The target is Group-specific protein from Bacillaceae, and the sequence shown may be one domain of it: MLNSLPKEVKISVTRSISSAFEKYMESIQWDEQTYAIDQFLAYWRTYAEENASWFRQLDDEIKRDPRFHEELAEKINDVIEKILNEPPTEQEIRTLNELIGRLGVDDIDYTCKMEAKYHIRRLTEQETGRRSQNGKQ

The binder is a nanobody, numbered straight along the chain, and its starting sequence is: QVQLVESGGGLVQPGGSLRLSCVASGFTFSTFATNWFRQAPGKEREFVAGVSIFLDITYYADSVKGRFTVSRDDAKNTVYLQMNSLKPEDTGVYYCKRIDVNSRYDLWGQGTQVTVSS

This is the structural model for those sequences.
């Protein structure tokens, strides 16, 4: 049922999952002990309602087909598994290590590209914030 | 290991009611949806009703709309099927199937028998 939808719709579904997962994991600071799949699913529903045309345009007949829900759950699993198994690039590792060194922060434990990129963004913003605040004082 | 146990089946007269339960144990669930199916002797399993936690909706086969209601109790890890105005054609073994985001395999319970006869 989901698998029979137009390619553009399937891409939009995938993007909504990956974007919502990134926002959710950022909101819990990538803390695996805080992670709860039911909380992610609630986050994704809200994210899709606000940001995903496929969700707003979803036909009632499709929503009521049990195959759609099975295929959508498989899609979520596939997207999340792919995210968690993708390693950061050597450049991303170097960038993160340089930020850790410059800011004098403790080493950061990460296993996938998305987690590494989260820390790169977080530490970059911390470094930029320090420069901006020094210029105001 | 995950186990699903259906219960609440029995013998009932036409026009009667039954409430089925689907209880999950032995696993922390990442439940996306739960579907009820039924199977009469010599026939294939057919979809009856379901609930999507993600979409927060219930959905029904045409043959049971207005007569059956799905509900859930997350604290008990249980999904219910309330069956009203039962007909002889509702006779069969009722199964629940949990759809989890972390599961690679279909998970079915052992089933509960529902018999509707005079």
């Amino acid at each position: 049922m989901l698998n029979s939808l137009p390619k553009e719709v399937k891409i939009s579904v995938t993007r909504s999952i990956s974007s919502a997962f990134e926002k959710y994991m950022e909101s819990i600071q990538w803390d695996e002990q805080t992670y709860a799949i039911d909380q992610f699913l609630a986050y994704w529903r809200t994210y899709a309602e606000e940001n995903a045309s496929w969700f707003r345009q979803l036909d009632d007949e499709i929503k009521r087909d049990p195959r759609f829900h099975e295929e959508l759950a498989e899609k979520i699993n596939d997207v999340i598994e792919k995210i968690l198994n993708e390693p950061p690039t050597e450049q991303e590792i170097r960038t993160l290590n340089e930020l850790i060194g410059r800011l004098g922060v403790d080493d950061i434990d990460y296993t996938c590209k998305m987690e590494a990129k989260y820390h790169i963004r977080r530490l970059t913003e911390q470094e930029t914030g320090r420069r901006s605040q020094n210029g105001k004082q | 290991q995950v186990q699903l146990v259906e219960s609440g089946g029995g013998l009932v007269q036409p026009g009667g009611s039954l409430r089925l339960s689907c209880v999950a144990s032995g696993f922390t669930f990442s439940t996306f949806a739960t579907n009820w199916f039924r199977q009469a002797p010599g026939k294939e399993r057919e979809f009856v009703a379901g609930v999507s936690i993600f979409l927060d909706i219930t959905y029904y086969a045409d043959s049971v709309k207005g007569r059956f209601t799905v509900s859930r109790d997350d604290a008990k890890n249980t999904v219910y099927l309330q069956m009203n105005s039962l007909k002889p054609e509702d006779t069969g073994v009722y199964y629940c199937k949990r759809i989890d985001v972390n599961s690679r395999y279909d998970l079915w319970g052992q089933g509960t028998q529902v018999t509707v006869s005079s």

Every structure and binding effect described here was predicted by computation; none was measured.

## Trial 1: p.Tyr59Gln

The starting design served as the first parent. Its Tyr59, in CDR2, lay against Arg64, Pro66 and His69 of the target. This swap put glutamine there.

The modelled interface deteriorated sharply, and the parent stayed as it was. With Gln59 in place, the model could no longer settle on a reliable position for the binder. A likely reason is the loss of the aromatic ring: glutamine is polar and offers less surface to a proline and a histidine.

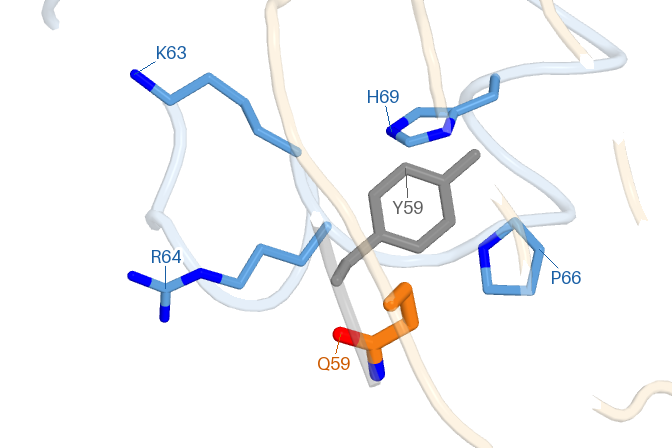
Close-up of p.Tyr59Gln with target residues Lys63, Arg64, Pro66 and His69; the old side chain is gray, the new one orange and the target's residues blue. The close-ups each come from a single predicted structure, whose polar contacts are dashed; some don't hold up in repeat predictions, and the text doesn't count them.

## Trial 2: p.Ile99Leu

Ile99 sits in CDR3, where it packed against the target's His69 and Glu70. The swap to leucine kept the side chain hydrophobic and changed only its branching.

The modelled interface held level, so the parent was kept. Leu99 touched the same two residues, His69 and Glu70. That fits the chemistry, since isoleucine and leucine are the same size and equally greasy.

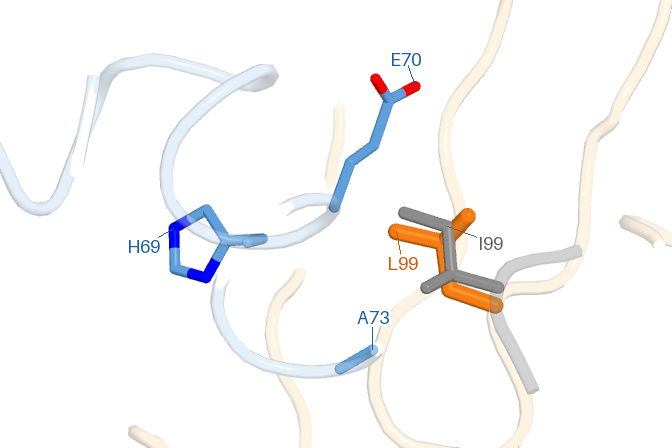
Close-up of p.Ile99Leu with target residues His69, Glu70 and Ala73.

## Trial 3: p.Phe29Met

Phe29 belongs to CDR1 but had no lasting contact with the target. Methionine, also hydrophobic but not aromatic, replaced it.

The modelled interface deteriorated sharply, and the parent remained. Met29 did not touch the target either, yet the whole pose moved. The neighboring Phe32 lost His69, Leu72 and Ala73 and met Asp38 instead, while the backbone of Ile53 gained a hydrogen bond to Arg45. Phe29 may help hold the loop in shape from within the nanobody, but the contacts alone cannot confirm it.

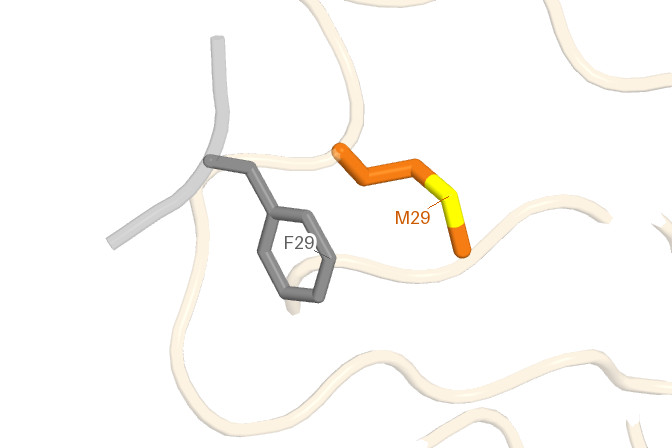
Close-up of p.Phe29Met, with the old binder laid onto the new pose and no target residue close enough to be drawn.

## Trial 4: p.Phe32Leu, p.Leu55Asp, p.Arg104Ser

Three swaps came together. In CDR1, Phe32 packed against Leu41, His69, Leu72, Ala73 and Ile76 of the target. In CDR2, Leu55 covered Phe55, Lys63 and His69. In CDR3, Arg104 formed salt bridges with Asp78 and Glu81.

The modelled interface stayed about where it was, and the parent was retained. Leu32 kept all of the old contacts except His69. The backbone of Asp55 hydrogen-bonded to Glu49, although the two acids placed like charges close together. Ser104 found no steady partner. Elsewhere, Ala33 gained His69, Phe54 gained Glu49 and Val101 lost Ile37. Gains and losses may have offset each other, and the trial cannot separate the three swaps.

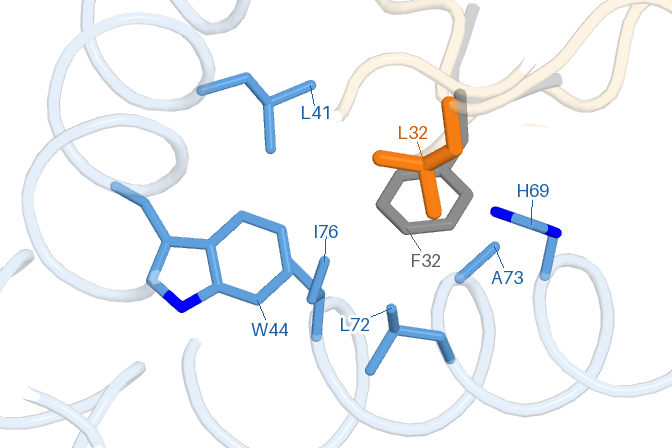
Close-up of p.Phe32Leu with target residues Leu41, Trp44, His69, Leu72, Ala73 and Ile76.

## Trial 5: p.Ser52Phe

Ser52, a small CDR2 residue, rested on the target's His69. The swap brought in a large aromatic side chain.

The modelled interface deteriorated, leaving the parent in place. Phe52 still packed on His69, and both Ala33 and Tyr59 gained contacts with that histidine, the latter through a hydrogen bond. The contact list therefore doesn't explain the result. Phenylalanine's extra bulk may simply suit this spot poorly.

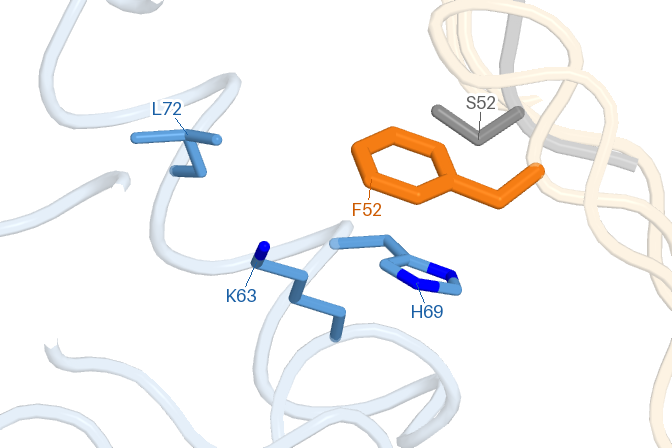
Close-up of p.Ser52Phe with target residues Lys63, His69 and Leu72.

## Trial 6: p.Ser52Phe, p.Asp56Gly, p.Val101Leu

Here p.Ser52Phe returned with two companions. Asp56, in CDR2, made a salt bridge with the target's Arg45. Val101, in CDR3, packed on Ile37 and Ile76, and its backbone hydrogen-bonded to Asn77.

The modelled interface deteriorated sharply, and the parent did not change. No trustworthy placement emerged for the binder, so there were no new contacts to read. Glycine has no charge with which to answer Arg45, which may have contributed, but the blame can't be divided among the three.

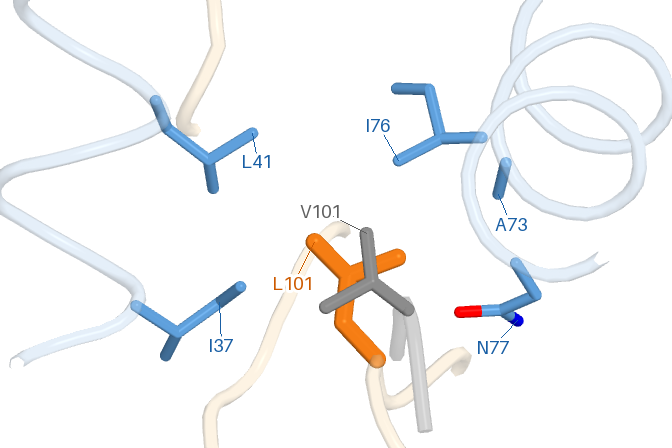
Close-up of p.Val101Leu with target residues Ile37, Leu41, Ala73, Ile76 and Asn77.

## Trial 7: p.Thr31Phe

Thr31, in CDR1, had no steady contact with the target. Phenylalanine gave the position a much larger, hydrophobic side chain.

The modelled interface was essentially unchanged, so the parent carried on. Phe31 made no steady contact either. A side chain that meets nothing on the target before or after the swap would be expected to matter little.

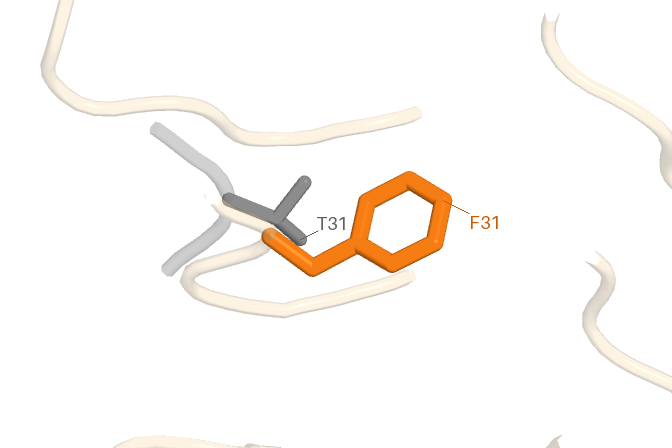
Close-up of p.Thr31Phe, with no target residue close enough to be drawn.

## Trial 8: p.Asp100Gln

Asp100, in CDR3, made only marginal contact with the target's Asn77. Glutamine removed its negative charge but kept it polar.

The modelled interface came out nearly even, and the parent was kept. Gln100 grazed Ala73 instead. In CDR1, the backbones of Thr28 and Ser30 gained hydrogen bonds to Asp38 and Arg45, and Thr31 gained one to Asp38. In CDR2, Phe54 lost Trp44 and Arg45, and Leu55 lost Phe55. The new polar contacts may have balanced the lost packing.

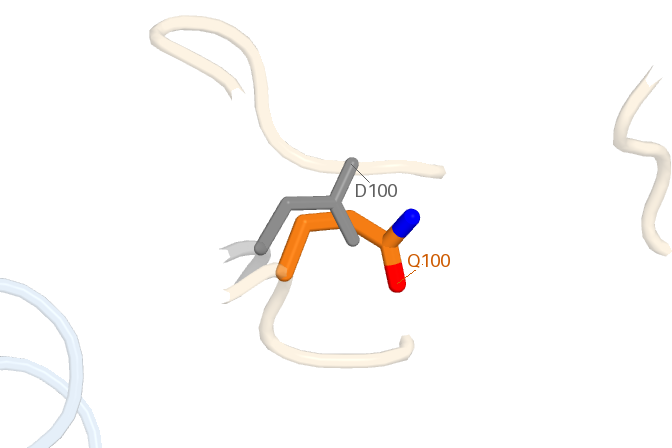
Close-up of p.Asp100Gln, with no target residue close enough to be drawn.

## Trial 9: p.Asn35Tyr

Asn35, at the end of CDR1, lightly touched Pro66 and Glu70 of the target. Tyrosine offered a ring and a hydroxyl in its place.

The modelled interface deteriorated sharply, and the parent stood. Yet Tyr35 packed on Pro66 and His69 and hydrogen-bonded to His69, while Ala33 also reached His69. Against that, Ile57 lost Lys63, Tyr59 lost Pro66, and the binder's Asp106 came close to Glu70, an acid beside an acid. Those costs may have outweighed the new ring's contacts.

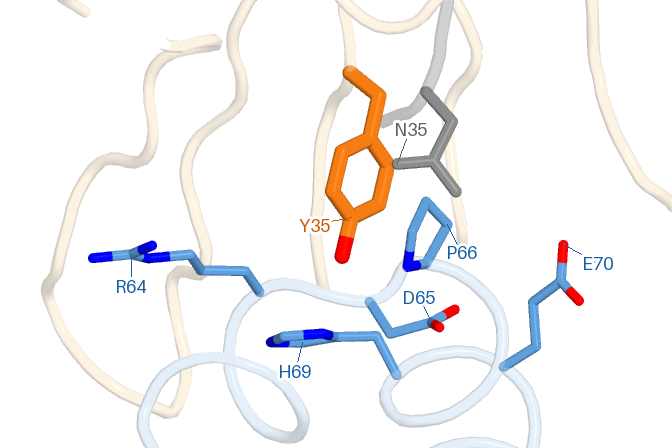
Close-up of p.Asn35Tyr with target residues Arg64, Asp65, Pro66, His69 and Glu70.

## Trial 10: p.Phe54Tyr, p.Leu55Asp, p.Tyr59Ser

All three swaps fell in CDR2. Phe54 packed against Trp44, Arg45, Phe55 and Leu72 of the target, Leu55 against Phe55, Lys63 and His69, and Tyr59 against Arg64, Pro66 and His69.

The modelled interface deteriorated sharply, and the parent was unchanged. The binder had no dependable position in the model. Together the swaps made a largely hydrophobic patch more polar, which may be the reason, though none can be singled out.

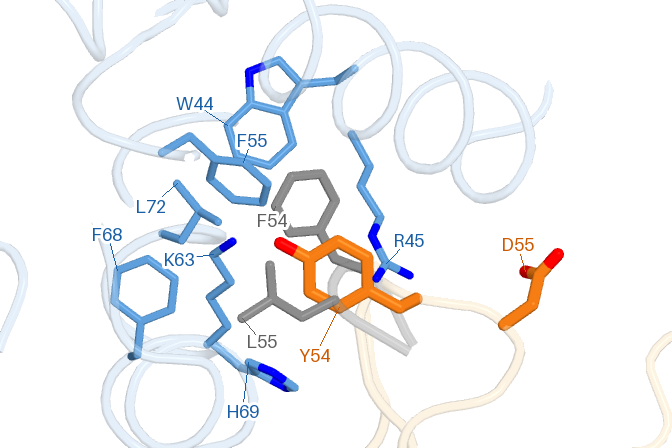
Close-up of p.Phe54Tyr and p.Leu55Asp with target residues Trp44, Arg45, Phe55, Lys63, Phe68, His69 and Leu72.

## Trial 11: p.Ser30Gly

Ser30, in CDR1, packed on the target's Ile37. Glycine removed the side chain altogether.

The modelled interface improved, and p.Ser30Gly was carried forward in a new parent. The contact with Ile37 gave way to a hydrogen bond from the backbone of Gly30 to Asp38. Exchanging a small polar side chain beside a greasy isoleucine for a polar bond to an acid is a plausible source of the gain.

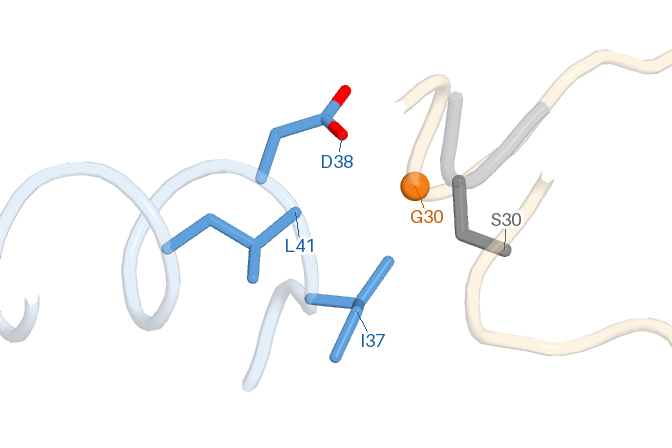
Close-up of p.Ser30Gly with target residues Ile37, Asp38 and Leu41.

## Trial 12: p.Tyr59Ser

On the Gly30 parent, Tyr59 still met Arg64, Pro66 and His69. This time serine replaced it, on its own.

The modelled interface deteriorated sharply, so the Gly30 parent remained. Once more the model gave no reliable placement. Serine, like glutamine at this position, lacks the broad aromatic surface that tyrosine presents to the target, and that is the likeliest explanation.

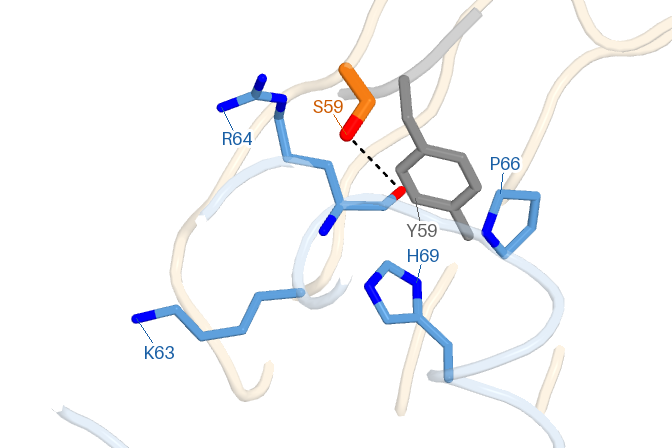
Close-up of p.Tyr59Ser with target residues Lys63, Arg64, Pro66 and His69.

## Trial 13: p.Thr31Ser

In the Gly30 parent, Thr31 only brushed against Asp38 and Leu41. Serine kept the hydroxyl but dropped a methyl group.

The modelled interface improved, and p.Thr31Ser joined p.Ser30Gly in the parent. The backbone of Ser31 now hydrogen-bonded to Asp38. In CDR2, Ser52 gained a hydrogen bond to His69, Ile53 reached Leu41, and Phe54 reached the target's Trp54 but gave up its packing and backbone hydrogen bond with Arg45. Leu55 lost His69. The smaller side chain may have let the loop meet Asp38 more readily.

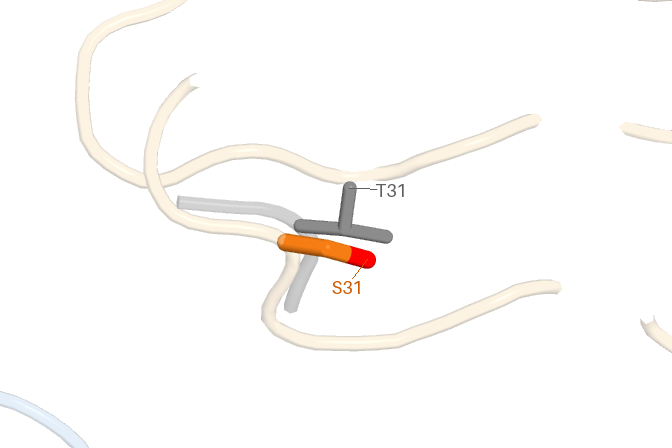
Close-up of p.Thr31Ser, with no target residue close enough to be drawn.

## Trial 14: p.Ser52Asn

Ser52 now both packed on and hydrogen-bonded to the target's His69. Asparagine is polar too, but larger.

The modelled interface deteriorated, and the parent was left alone. Asn52 kept both contacts with His69. Around it, Phe54 regained Arg45 and Ile57 gained His69, while Phe32 lost His69, Ile53 lost Leu41 and Phe54 lost Trp54. The added size may have disturbed these neighbors, though the contacts don't settle it.

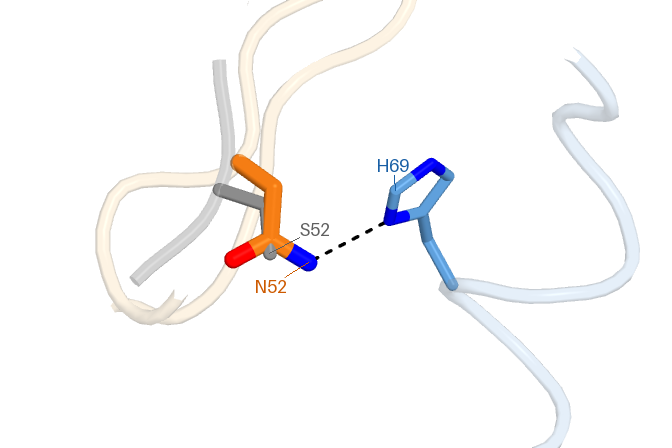
Close-up of p.Ser52Asn with target residue His69.

## Trial 15: p.Ala33Val, p.Phe54Met, p.Asn102Leu

Ala33, in CDR1, just reached the target's His69. Phe54 packed against Trp54, Phe55, Leu58, Lys63, Phe68, His69 and Leu72. Asn102, in CDR3, made slight contact with Ile37 and Asn77.

The modelled interface improved, and all three swaps entered the parent. The pose shifted. Val33 packed firmly on His69. Met54 moved to Leu41, His69, Leu72, Ala73 and Ile76, with a backbone hydrogen bond to Arg45. Leu102 packed on Ile80 and Glu81, and its backbone bonded to Asn77. Phe32 exchanged His69 and Leu72 for Ile37, Leu41 and Asn77, while Asp56 lost its salt bridge with Arg45. Added hydrophobic contact may explain the gain, but the swaps were not tested apart.

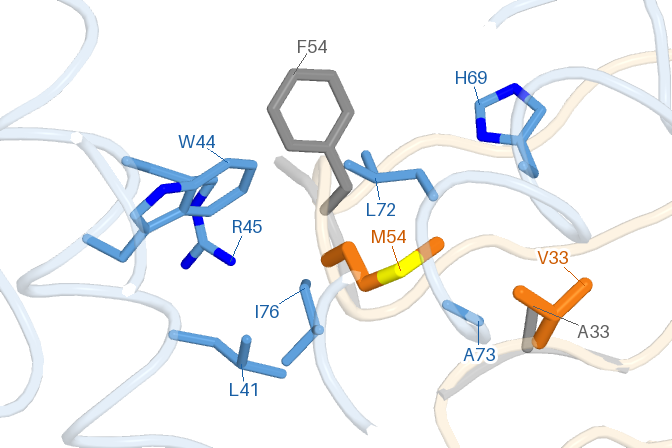
Close-up of p.Phe54Met and p.Ala33Val, with the old binder laid onto the new pose and target residues Leu41, Trp44, Arg45, His69, Leu72, Ala73 and Ile76.

## Trial 16: p.Met54Trp, p.Asp56Tyr, p.Val101Phe

Three larger aromatic side chains arrived at once. Met54 held the contacts just described, Asp56 packed on the target's Arg45, and Val101 packed on Ile37.

The modelled interface deteriorated sharply, and the parent was kept. Trp54 touched Leu41, Trp44, Phe55, Phe68 and Leu72, but lost His69, Ala73, Ile76 and the backbone bond to Arg45. Tyr56 stayed on Arg45, and Phe101 spread over the target's Tyr35, Ile37 and Ile80. Ile53 lost its backbone bond to Arg45, and Leu55 lost Trp44. So much added bulk may have been hard to accommodate, but no one swap can be held responsible.

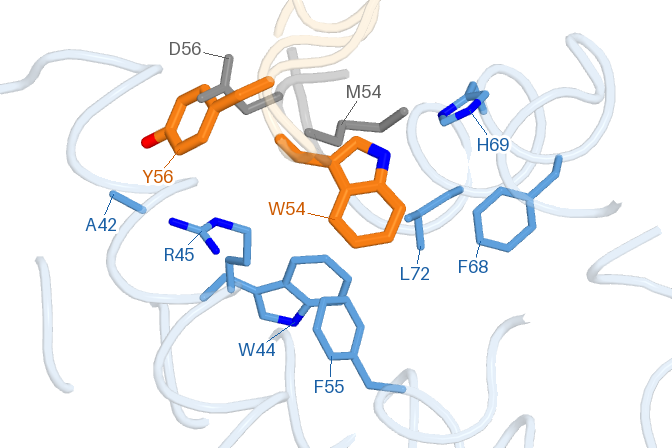
Close-up of p.Met54Trp and p.Asp56Tyr with target residues Ala42, Trp44, Arg45, Phe55, Phe68, His69 and Leu72.

## Trial 17: p.Val101Arg

Val101 packed on the target's Ile37. Arginine made the position long and positively charged.

The modelled interface hardly moved, and the parent stayed. Arg101 kept Ile37, added Ile80 and hydrogen-bonded to Asn77. The cost of placing a charge among hydrophobic residues may have canceled the extra contacts.

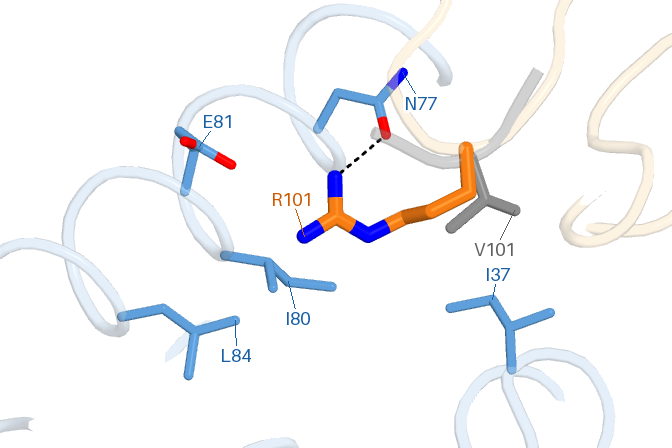
Close-up of p.Val101Arg with target residues Ile37, Asn77, Ile80, Glu81 and Leu84.

## Trial 18: p.Asn35Trp

In this parent, Asn35 hydrogen-bonded to the target's Glu70. Tryptophan replaced it with a large aromatic ring.

The modelled interface was much the same, and the parent was retained. Trp35 packed on Pro66, His69 and Glu70, and Leu55 gained Phe68 and Leu72. However, Lys97 lost its packing on Glu70, and Asp106 came near that same acid. Wider packing may have offset the lost hydrogen bond and the crowded charges.

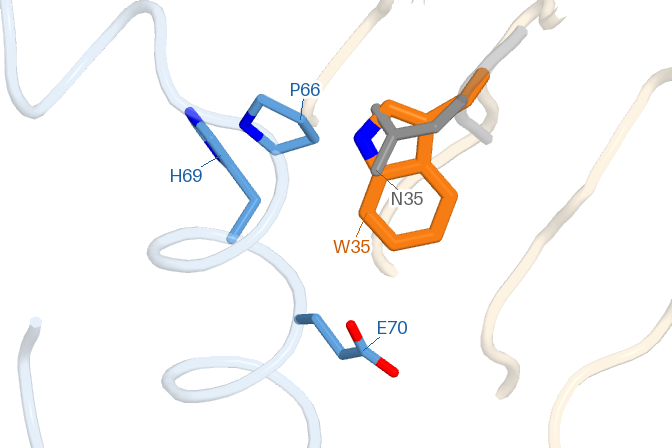
Close-up of p.Asn35Trp with target residues Pro66, His69 and Glu70.

The best design overall was the parent formed in trial 15, which combines p.Ser30Gly, p.Thr31Ser, p.Ala33Val, p.Phe54Met and p.Asn102Leu. Its modelled interface was far better than that of the starting design. Its sequence is: QVQLVESGGGLVQPGGSLRLSCVASGFTFGSFVTNWFRQAPGKEREFVAGVSIMLDITYYADSVKGRFTVSRDDAKNTVYLQMNSLKPEDTGVYYCKRIDVLSRYDLWGQGTQVTVSS

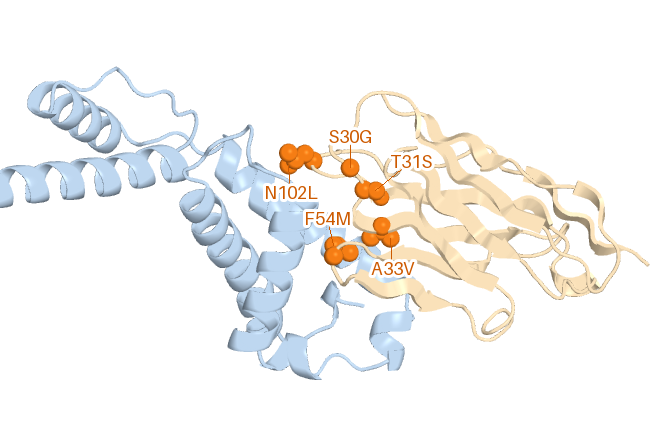
The whole final complex, with the target pale blue, the binder pale orange and the side chains that differ from the start shown as orange spheres.

## What this target favors

The predictions favor a binder that covers the target's hydrophobic helical surface and meets the charges around it. Tyr59 is the clearest requirement: both polar replacements were sharply worse, so an aromatic belongs beside Pro66 and His69. Position 52 favors small serine, since phenylalanine and asparagine both did worse. Phe29 is worth keeping even though it doesn't touch the target.

In CDR1, glycine at 30 and serine at 31 each helped alone, and both offered backbone hydrogen bonds to Asp38. Valine at 33, methionine at 54 and leucine at 102 helped as a group, so their separate worth is unknown. Isoleucine and leucine look interchangeable at 99. Position 101 tolerated arginine, while 35 tolerated tryptophan in the later parent but not tyrosine in the earlier one.

Lys97 pairs with Glu70 and Asp56 lies against Arg45. Keeping those charges is sensible, though Lys97 was never changed and Asp56 changed only alongside other residues. The predictions advise against losing the ring at 59 or adding bulk at 52. More tentatively, they caution against tyrosine or tryptophan at 54, which appeared only in groups that fared badly, and against acids placed near Glu49 or Glu70.